Designing a nanobody against a DUF7668 protein

The target is a DUF7668 domain-containing protein from Spirosomataceae, and the sequence here may be just one domain of it.

Target sequence: MEKNKIEITVKYLLKLIINHQFDLIFENNLYKKISKEDFEEEVLTHPGKLTMPPIYQLNNLDFYETNFDNQVWVDVPLWFDHKESDLTLSCLIYNVNEEEYKYSIEDIHVL

The binder is a nanobody, numbered sequentially along its chain rather than by an antibody scheme.

Starting design: EVQLVESGGGVVQPGGSLRLSCVASRIDLSLLVIAWYRQTPGNQRDWLATIIDEGSTTYADSVKGRFTVSRDNAKNTVYLQMNSLRPEDTALYYCRDFHSSYWGQGTLVTVSS

The predicted pose of the binder on its target:
């Protein structure tokens, strides 16, 4: 898997969350581990306005290997009012082929 | 419901040009990573080009230098400009959100003398 395409996928998800595009996020969500309604509730009930993480965070995401070579686990802290929060997005990112990446939203929770 | 619609296909002679359009409804295309693909009968879809929200583009070697992807945010449209067309470019062309499972109807391009 290419690191830059994983980062593009994470940035894509963050932009959609920031713009409240939950229908699109979940239409494309590969596995149904969490409901759209539960995910939306966690994000929208958190105090503050969701903002894009700074570039240094996006360039230093924690990738965890899984049992599959075409898949990585990524934990992404969400940022509110330009500050890192304890609300964390956990997702799996898959490369279906060299030019086709998919994701699954696995969890969203406070650490 | 978010859908991407391809258009602009047609019949052209070798060496000719076409511009394909990819239009979204219900979402700002600038939020998406848009890719172009093509498919001939009996074959899998081939990736051609990708444009991301910053305007950065990448191209498959088979089309690099001949095809150009661009975006017009005012029209919520992504374009594929195809120049120096060859008979082997004859295919059904698709645009797609890079992470989506949705495939539109496509737009047919035929390059023949």
């Amino acid at each position: 898997m290419e690191k830059n395409k994983i980062e593009i996928t994470v940035k894509y998800l963050l932009k959609l969350i920031i713009n409240h595009q939950f229908d699109l996020i979940f239409e494309n969500n590969l596995y149904k581990k969490i409901s759209k309604e539960d995910f939306e509730e966690e994000v929208l009930t958190h105090p503050g306005k969701l903002t894009m993480p700074p570039i240094y965070q996006l360039n230093n995401l924690d990738f965890y290997e899984t049992n599959f070579d075409n898949q990585v686990w990524v934990d992404v802290p969400l940022w509110f009012d330009h500050k890192e929060s304890d609300l964390t997005l956990s997702c799996l990112i898959y490369n279906v082929n060299e030019e086709e990446y998919k994701y699954s939203i696995e969890d969203i929770h406070v650490l | 419901e978010v859908q991407l619609v391809e258009s602009g296909g047609g019949v052209v002679q070798p060496g000719g040009s076409l511009r394909l359009s990819c239009v979204a409804s219900r979402i700002d295309l600038s939020l998406l990573v848009i890719a172009w693909y093509r498919q001939t009968p009996g074959n899998q879809r081939d990736w051609l080009a990708t444009i991301i929200d910053e305007g950065s583009t990448t191209y498959a070697d088979s089309v690099k230098g001949r095809f150009t992807v661009s975006r017009d945010n005012a029209k919520n449209t992504v374009y594929l400009q195809m120049n120096s067309l060859r008979p082997e470019d004859t295919a059904l062309y698709y645009c797609r959100d890079f992470h989506s499972s949705y495939w539109g109807q496509g737009t047919l391009v035929t390059v023949s003398s």

The site on the target combines helical residues (N4, I8, T9, Y12, K15, L16, N19, L24 and N28), loop residues (Q21, E99, Y101 and K102) and Y103 on a strand. All structures and binding effects here come from a computer model, not from experiment. Every mutation is in the binder, and each design is built on and compared with the running best, initially the starting design.

1. What does R96P do at the base of CDR3? It brings a large predicted loss. The arginine packs against the target's E100 and forms a salt bridge with it, though it also lies near the like-charged K102. With proline, the model cannot place the binder reliably. Proline removes both the charge and a backbone NH, so it may disturb the loop's shape as well as its contacts.

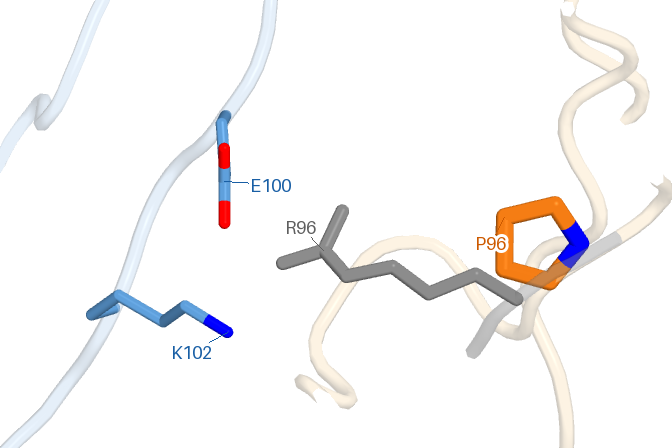
R96P near the target's E100 and K102, with the old side chain gray, the new one orange and target residues blue, as in all the close-ups. In every panel, a dashed line is a polar contact in that particular model; the discussion ignores those that don't recur across predictions.

2. How does L32F fare in CDR1? The design is less likely to bind, by the model. The leucine only grazes the target's Y12 and L24, and the variant has no dependable pose. A light contact need not mean spare room, and a rigid ring may fit poorly here.

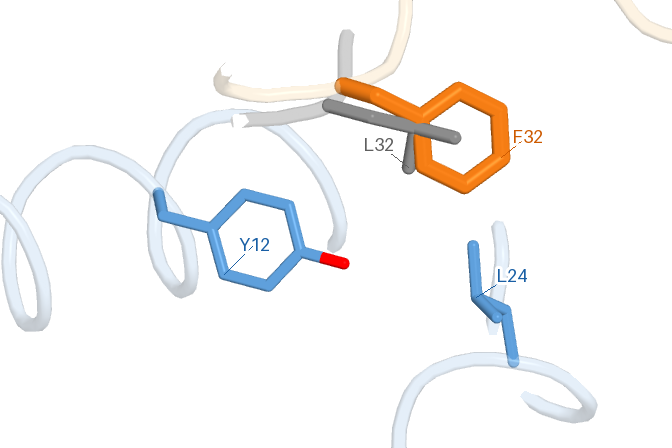
L32F beside the target's Y12 and L24.

3. What about I27M, also in CDR1? It is predicted to diminish binding sharply. Isoleucine rests against the target's Q21 and L24, whereas methionine leaves the binder's placement uncertain. Both are hydrophobic, so the compact, branched shape of isoleucine may be what matters.

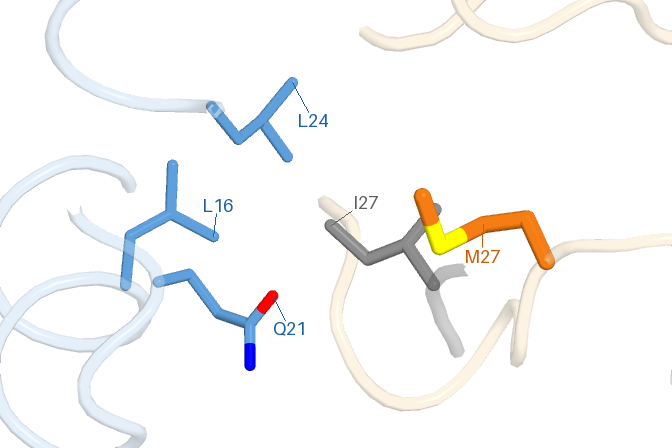
I27M with the target's L16, Q21 and L24.

4. What happens with L32W? The modelled interaction gets much weaker. Leucine's faint contact with the target's Y12 and L24 again gives way to an unresolved pose. Tryptophan is larger than phenylalanine and costs more, which suggests limited space.

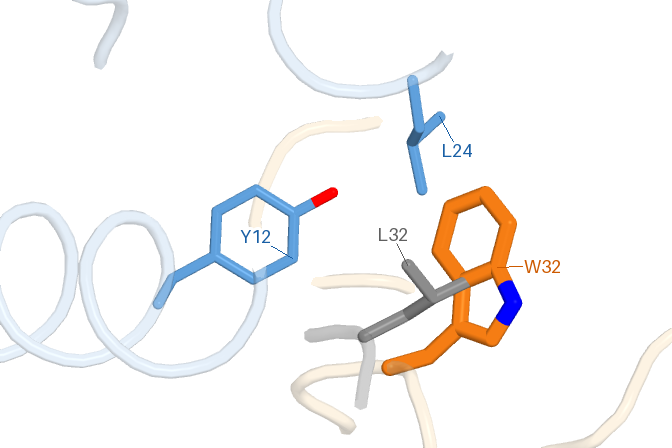
L32W beside the target's Y12 and L24.

5. What comes of T58K+F98Y, in CDR2 and CDR3? The pair is computed to be favorable and becomes the running best. Threonine has no steady target contact, and lysine just brushes the target's N4. Phenylalanine packs against the target's E99 and E100, tyrosine against E99 alone. Elsewhere, the binder's I52 settles against the target's I8, while the binder's H99 gains a backbone hydrogen bond to K102 and loses its packing with Y101. These shifts may help, but neither mutation can be credited separately.

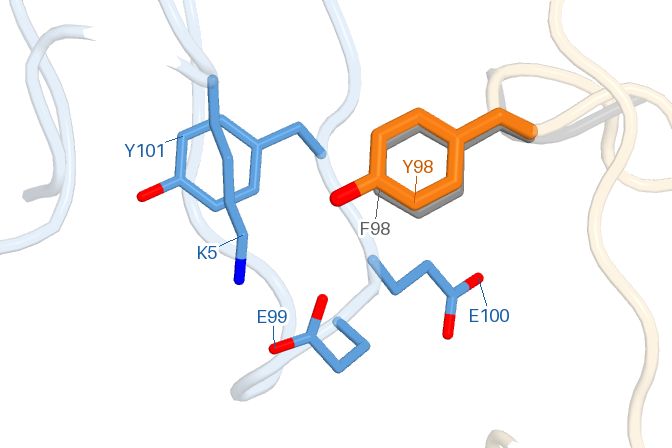
F98Y with the target's K5, E99, E100 and Y101.

6. Where does Y98S lead? It gives a predicted gain and is carried forward as the running best. Tyrosine leans on the target's E99, while serine only skims E100, Y101 and K102. The binder's K58 now forms a salt bridge with E99, although its S101 loses a hydrogen bond to the target's K102. Removing the ring plausibly lets the lysine reach the glutamate, so shrinking one side chain can benefit another.

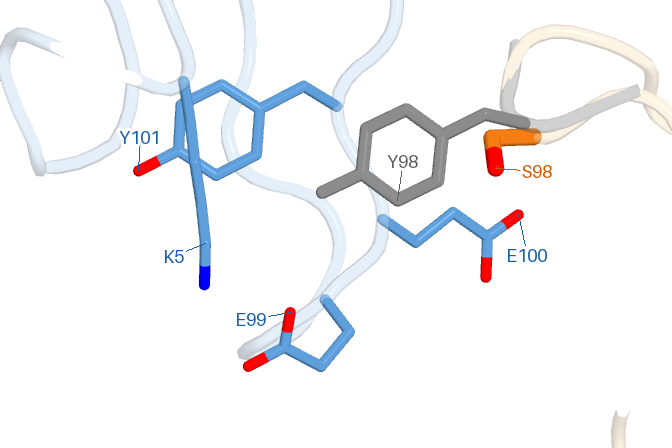
Y98S with the target's K5, E99, E100 and Y101.

7. How does S100K, further along CDR3, turn out? The design is far less likely to bind, by the model, so S100 stays. Lysine keeps serine's backbone hydrogen bond to the target's K102, and adds a salt bridge with E27 and packing against N28. The contacts do not explain the loss. One possibility is that a long, charged side chain is costly to confine here.

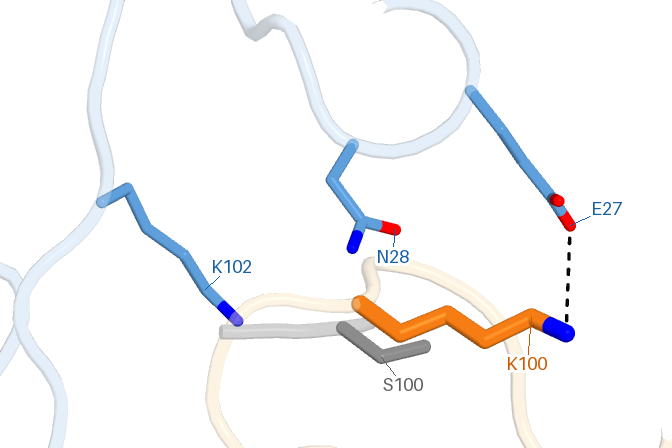
S100K among the target's E27, N28 and K102.

8. What is the effect of I27Y+E54D, in CDR1 and CDR2? The modelled interaction gets weaker. In the running best, isoleucine lightly touches the target's L16, Q21 and L24, while tyrosine packs against L24 and hydrogen-bonds to E27. The binder's E54 has a salt bridge to the target's K11 that the shorter aspartate does not keep. The binder also loses its S30 backbone hydrogen bond to K15 and its I52 packing with I8. New hydrogen bonds elsewhere apparently do not compensate, and either mutation could be responsible.

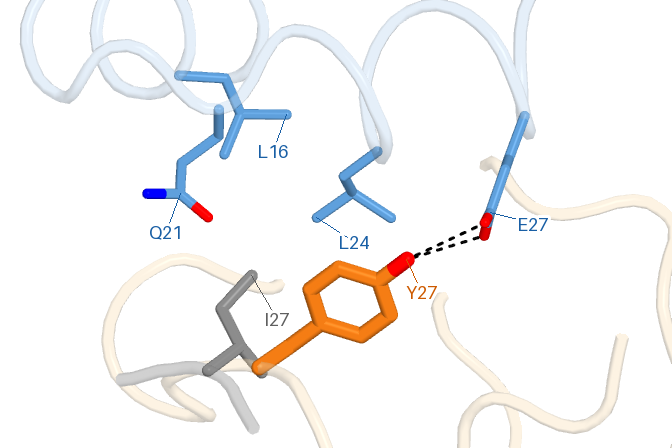
I27Y with the target's L16, Q21, L24 and E27.

9. And I27K+L31R, both in CDR1? Together they are computed to be strongly unfavorable. Isoleucine lies near the target's L16, Q21 and L24, and leucine packs against L16 and N19. The variant has no trustworthy pose. Positive charges probably suit this partly hydrophobic patch poorly, especially with the target's K15 nearby, though their separate effects are unknown.

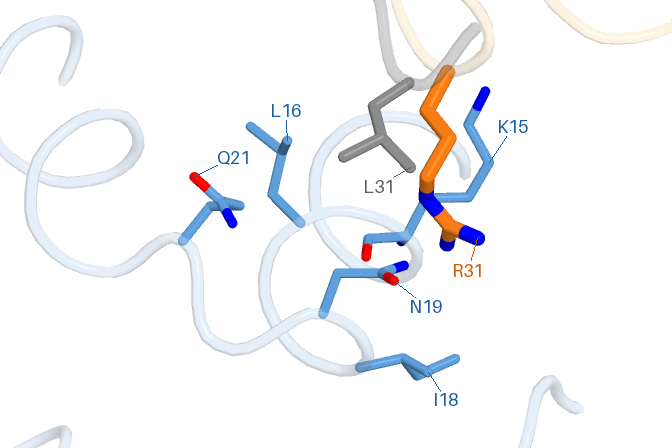
L31R, with the variant laid onto the earlier design's pose, near the target's K15, L16, I18, N19 and Q21.

10. What follows from K58R+S101D, in CDR2 and CDR3? Predicted binding is about the same, and the pair is not kept. Like lysine, arginine forms a salt bridge with the target's E99 and sits close to the positive K5. Aspartate replaces serine's slight contact with the target's N28 and K102 by a salt bridge to K102, while the binder's D53 stops packing against K15. An exposed ion pair competes with water, which may be why the addition shows no net benefit.

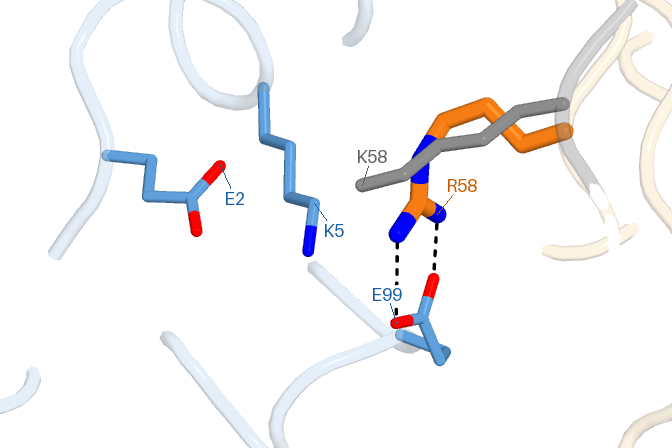
K58R with the target's E2, K5 and E99.

11. What does the model make of S100A in CDR3? It computes essentially no change, and the running best stands. Alanine makes the same backbone hydrogen bond to the target's K102 as serine. The hydroxyl therefore seems dispensable, and the contrast with lysine points to a preference for small residues.

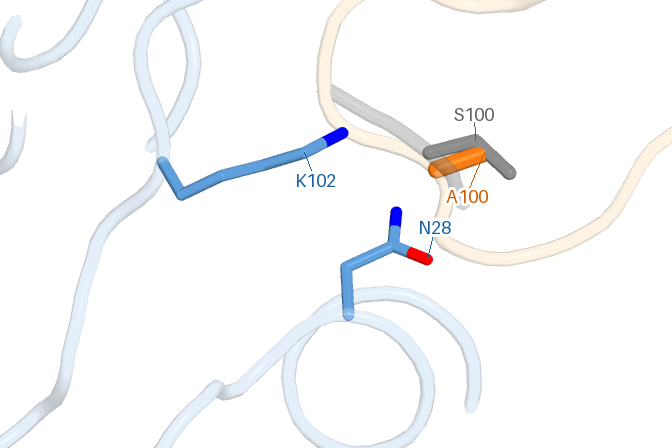
S100A beside the target's N28 and K102.

12. How does H99F play out in CDR3? It is predicted to boost binding greatly and becomes the running best. Histidine hydrogen-bonds to the target's T9 and packs against T9 and Y12. Phenylalanine gives up the hydrogen bond but packs against T9, Y12, Y101 and Y103, and the binder's S98 now packs against Y101 too. A nonpolar ring probably suits this tyrosine-lined hollow better than a polar one. The binder's R96 loses its salt bridge with the target's E100, along with its closeness to K102, so that bridge appears not to be essential.

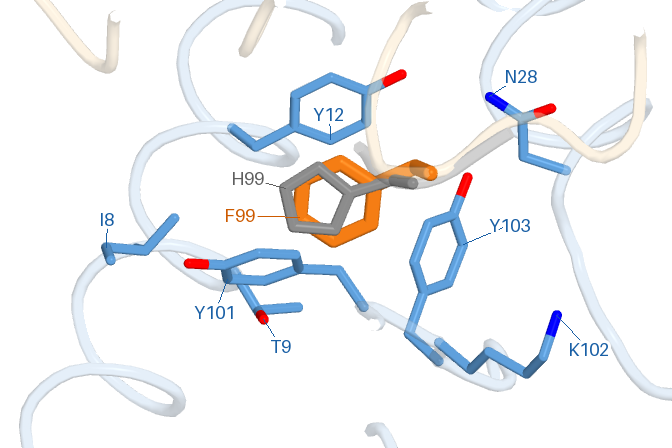
H99F among the target's I8, T9, Y12, N28, Y101, K102 and Y103.

13. What do we get from D97S+Y102L, both in CDR3? The result is a large predicted loss. Aspartate hydrogen-bonds to the target's Y12 and packs against it, but serine hardly reaches it. Neither residue at binder position 102 contacts the target steadily. Other contacts rearrange: new salt bridges appear, but the binder's K58 loses the target's E99, and CDR1 loses packing with Q21 and L16. Letting go of Y12 is a plausible cause, though this pair does not isolate it.

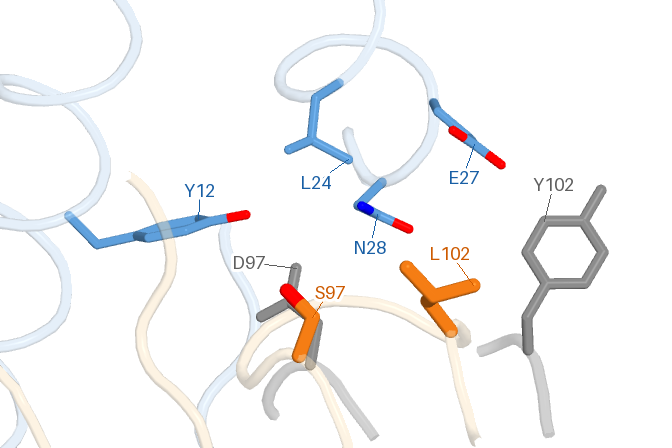
D97S+Y102L with the target's Y12, L24, E27 and N28.

14. What happens in CDR1 with L31A? It is computed to be unfavorable. Leucine packs against the target's L16 and N19, whereas alanine contacts K15 instead. The binder's S30 loses its backbone hydrogen bond to K15, and its L32 moves against Y12. A methyl group likely cannot cover the surface that leucine does, and the loop seems to shift in response.

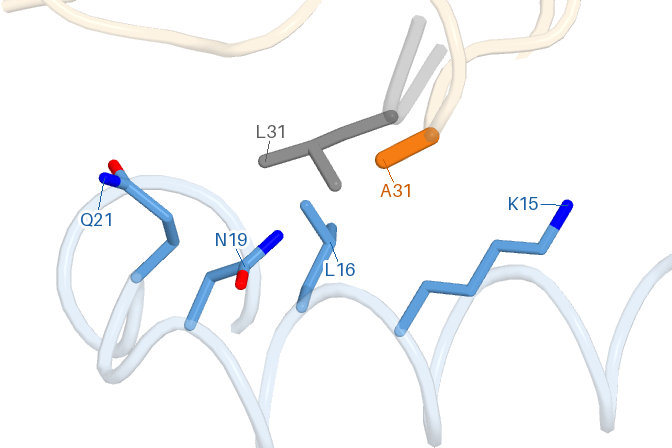
L31A with the target's K15, L16, N19 and Q21.

15. How does L32F fare on the present running best? The modelled interaction gets far weaker. This time there is a pose to inspect: leucine's glancing contact with the target's Y12 and L24 becomes firm packing of phenylalanine against L24, and the binder's K58 loses its salt bridge with E99. The ring may nudge the whole binder out of position, in keeping with the earlier aromatic substitutions here.

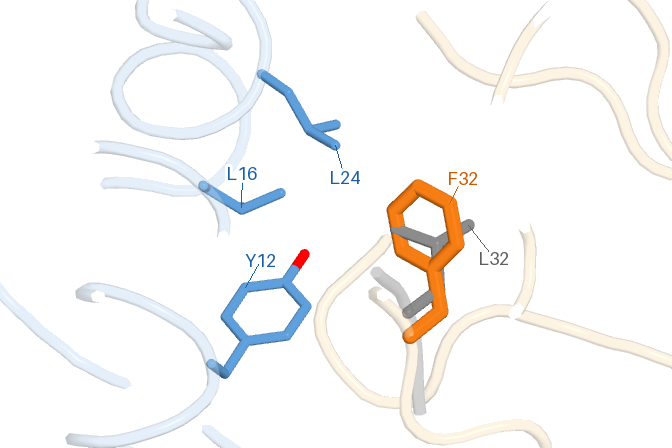
L32F with the target's Y12, L16 and L24.

16. What about the CDR3 neighbors F99S+S100F? This design is much less likely to bind, by the model, which settles on no clear pose. Serine removes the ring that packs against the target's T9, Y12, Y101 and Y103, while phenylalanine replaces a serine that just touches N28. Emptying the hollow and crowding the adjacent position could each contribute.

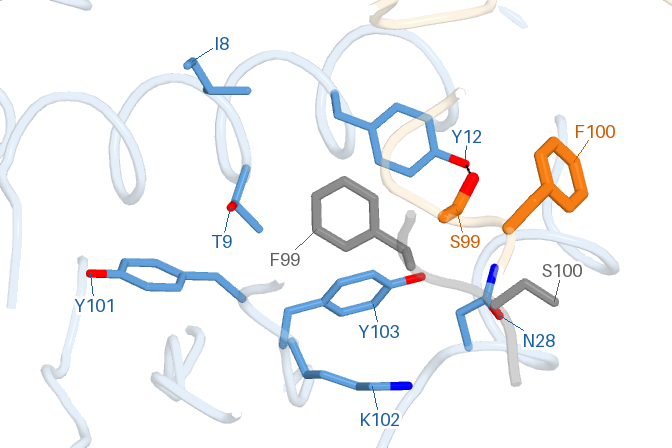
F99S+S100F among the target's I8, T9, Y12, N28, Y101, K102 and Y103.

17. What does Y102N do at the end of CDR3? It leaves predicted binding roughly unchanged and is not carried forward. Tyrosine has no steady partner on the target, and asparagine adds a hydrogen bond to E27 without evident benefit. The position seems tolerant, which hints, without proving it, that D97S drives the loss in design 13.

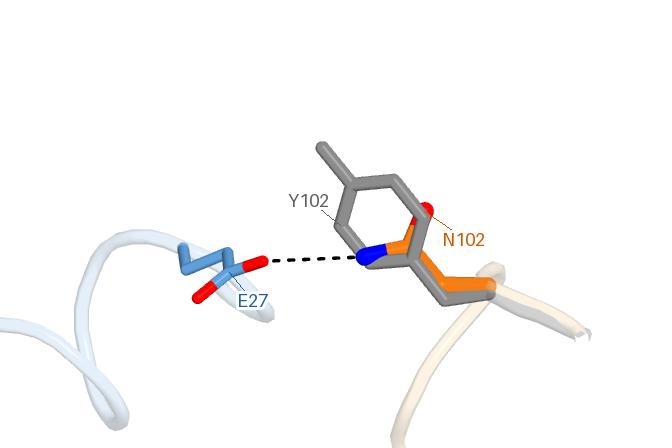
Y102N beside the target's E27.

18. How does F99D turn out in CDR3? It is predicted to diminish binding severely. Phenylalanine nestles among the target's T9, Y12, Y101 and Y103, but with aspartate the model finds no convincing placement. A small charged group would leave much of that space unfilled and be costly to shield from water.

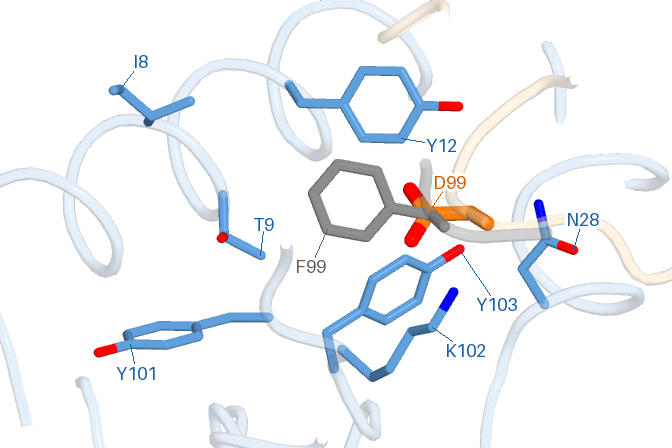
F99D among the target's I8, T9, Y12, N28, Y101, K102 and Y103.

The best design overall is design 12, which differs from the start by T58K+F98S+H99F. It is far more likely to bind than the starting design, by the model, and its interface is predicted with confidence.

Final design: EVQLVESGGGVVQPGGSLRLSCVASRIDLSLLVIAWYRQTPGNQRDWLATIIDEGSTKYADSVKGRFTVSRDNAKNTVYLQMNSLRPEDTALYYCRDSFSSYWGQGTLVTVSS

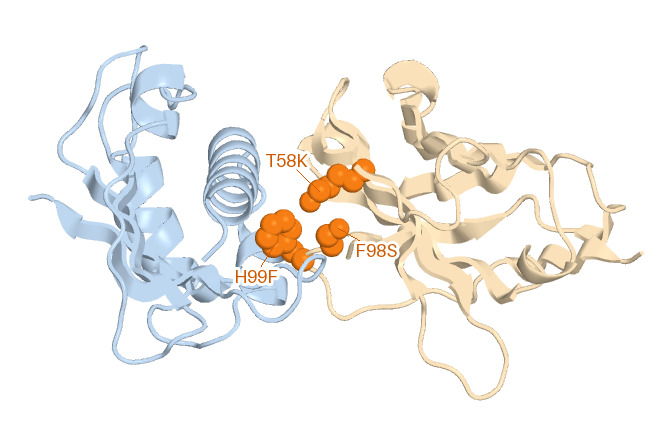
The whole final complex, with the target pale blue, the binder pale orange and the side chains that differ from the start as orange spheres.

So what does this target want from a binder? Above all, the predictions favor a nonpolar aromatic ring at binder position 99, set among the target's T9, Y12, Y101 and Y103. Around it they favor the binder's D97 hydrogen-bonding to the target's Y12, and small residues at binder positions 98 and 100. Serine at 98 appears to leave room for a positive side chain at 58 to pair with the target's E99.

In CDR1 they favor aliphatic side chains: I27 against the target's Q21, L31 against L16 and N19, and leucine at 32. The modelled interface is completed by the binder's S30 backbone bonding to K15, and its V2, W47 and I52 packing against the target's L24, E99 and I8, respectively.

In the binder, the predictions argue against proline at 96, aromatic rings at 32, methionine at 27, alanine at 31, aspartate at 99, lysine at 100, and positive charges placed together at 27 and 31. Extra polar contacts at the rim bring no computed gain in these designs, so the predictions favor filling the central hollow well and preserving the fit around it.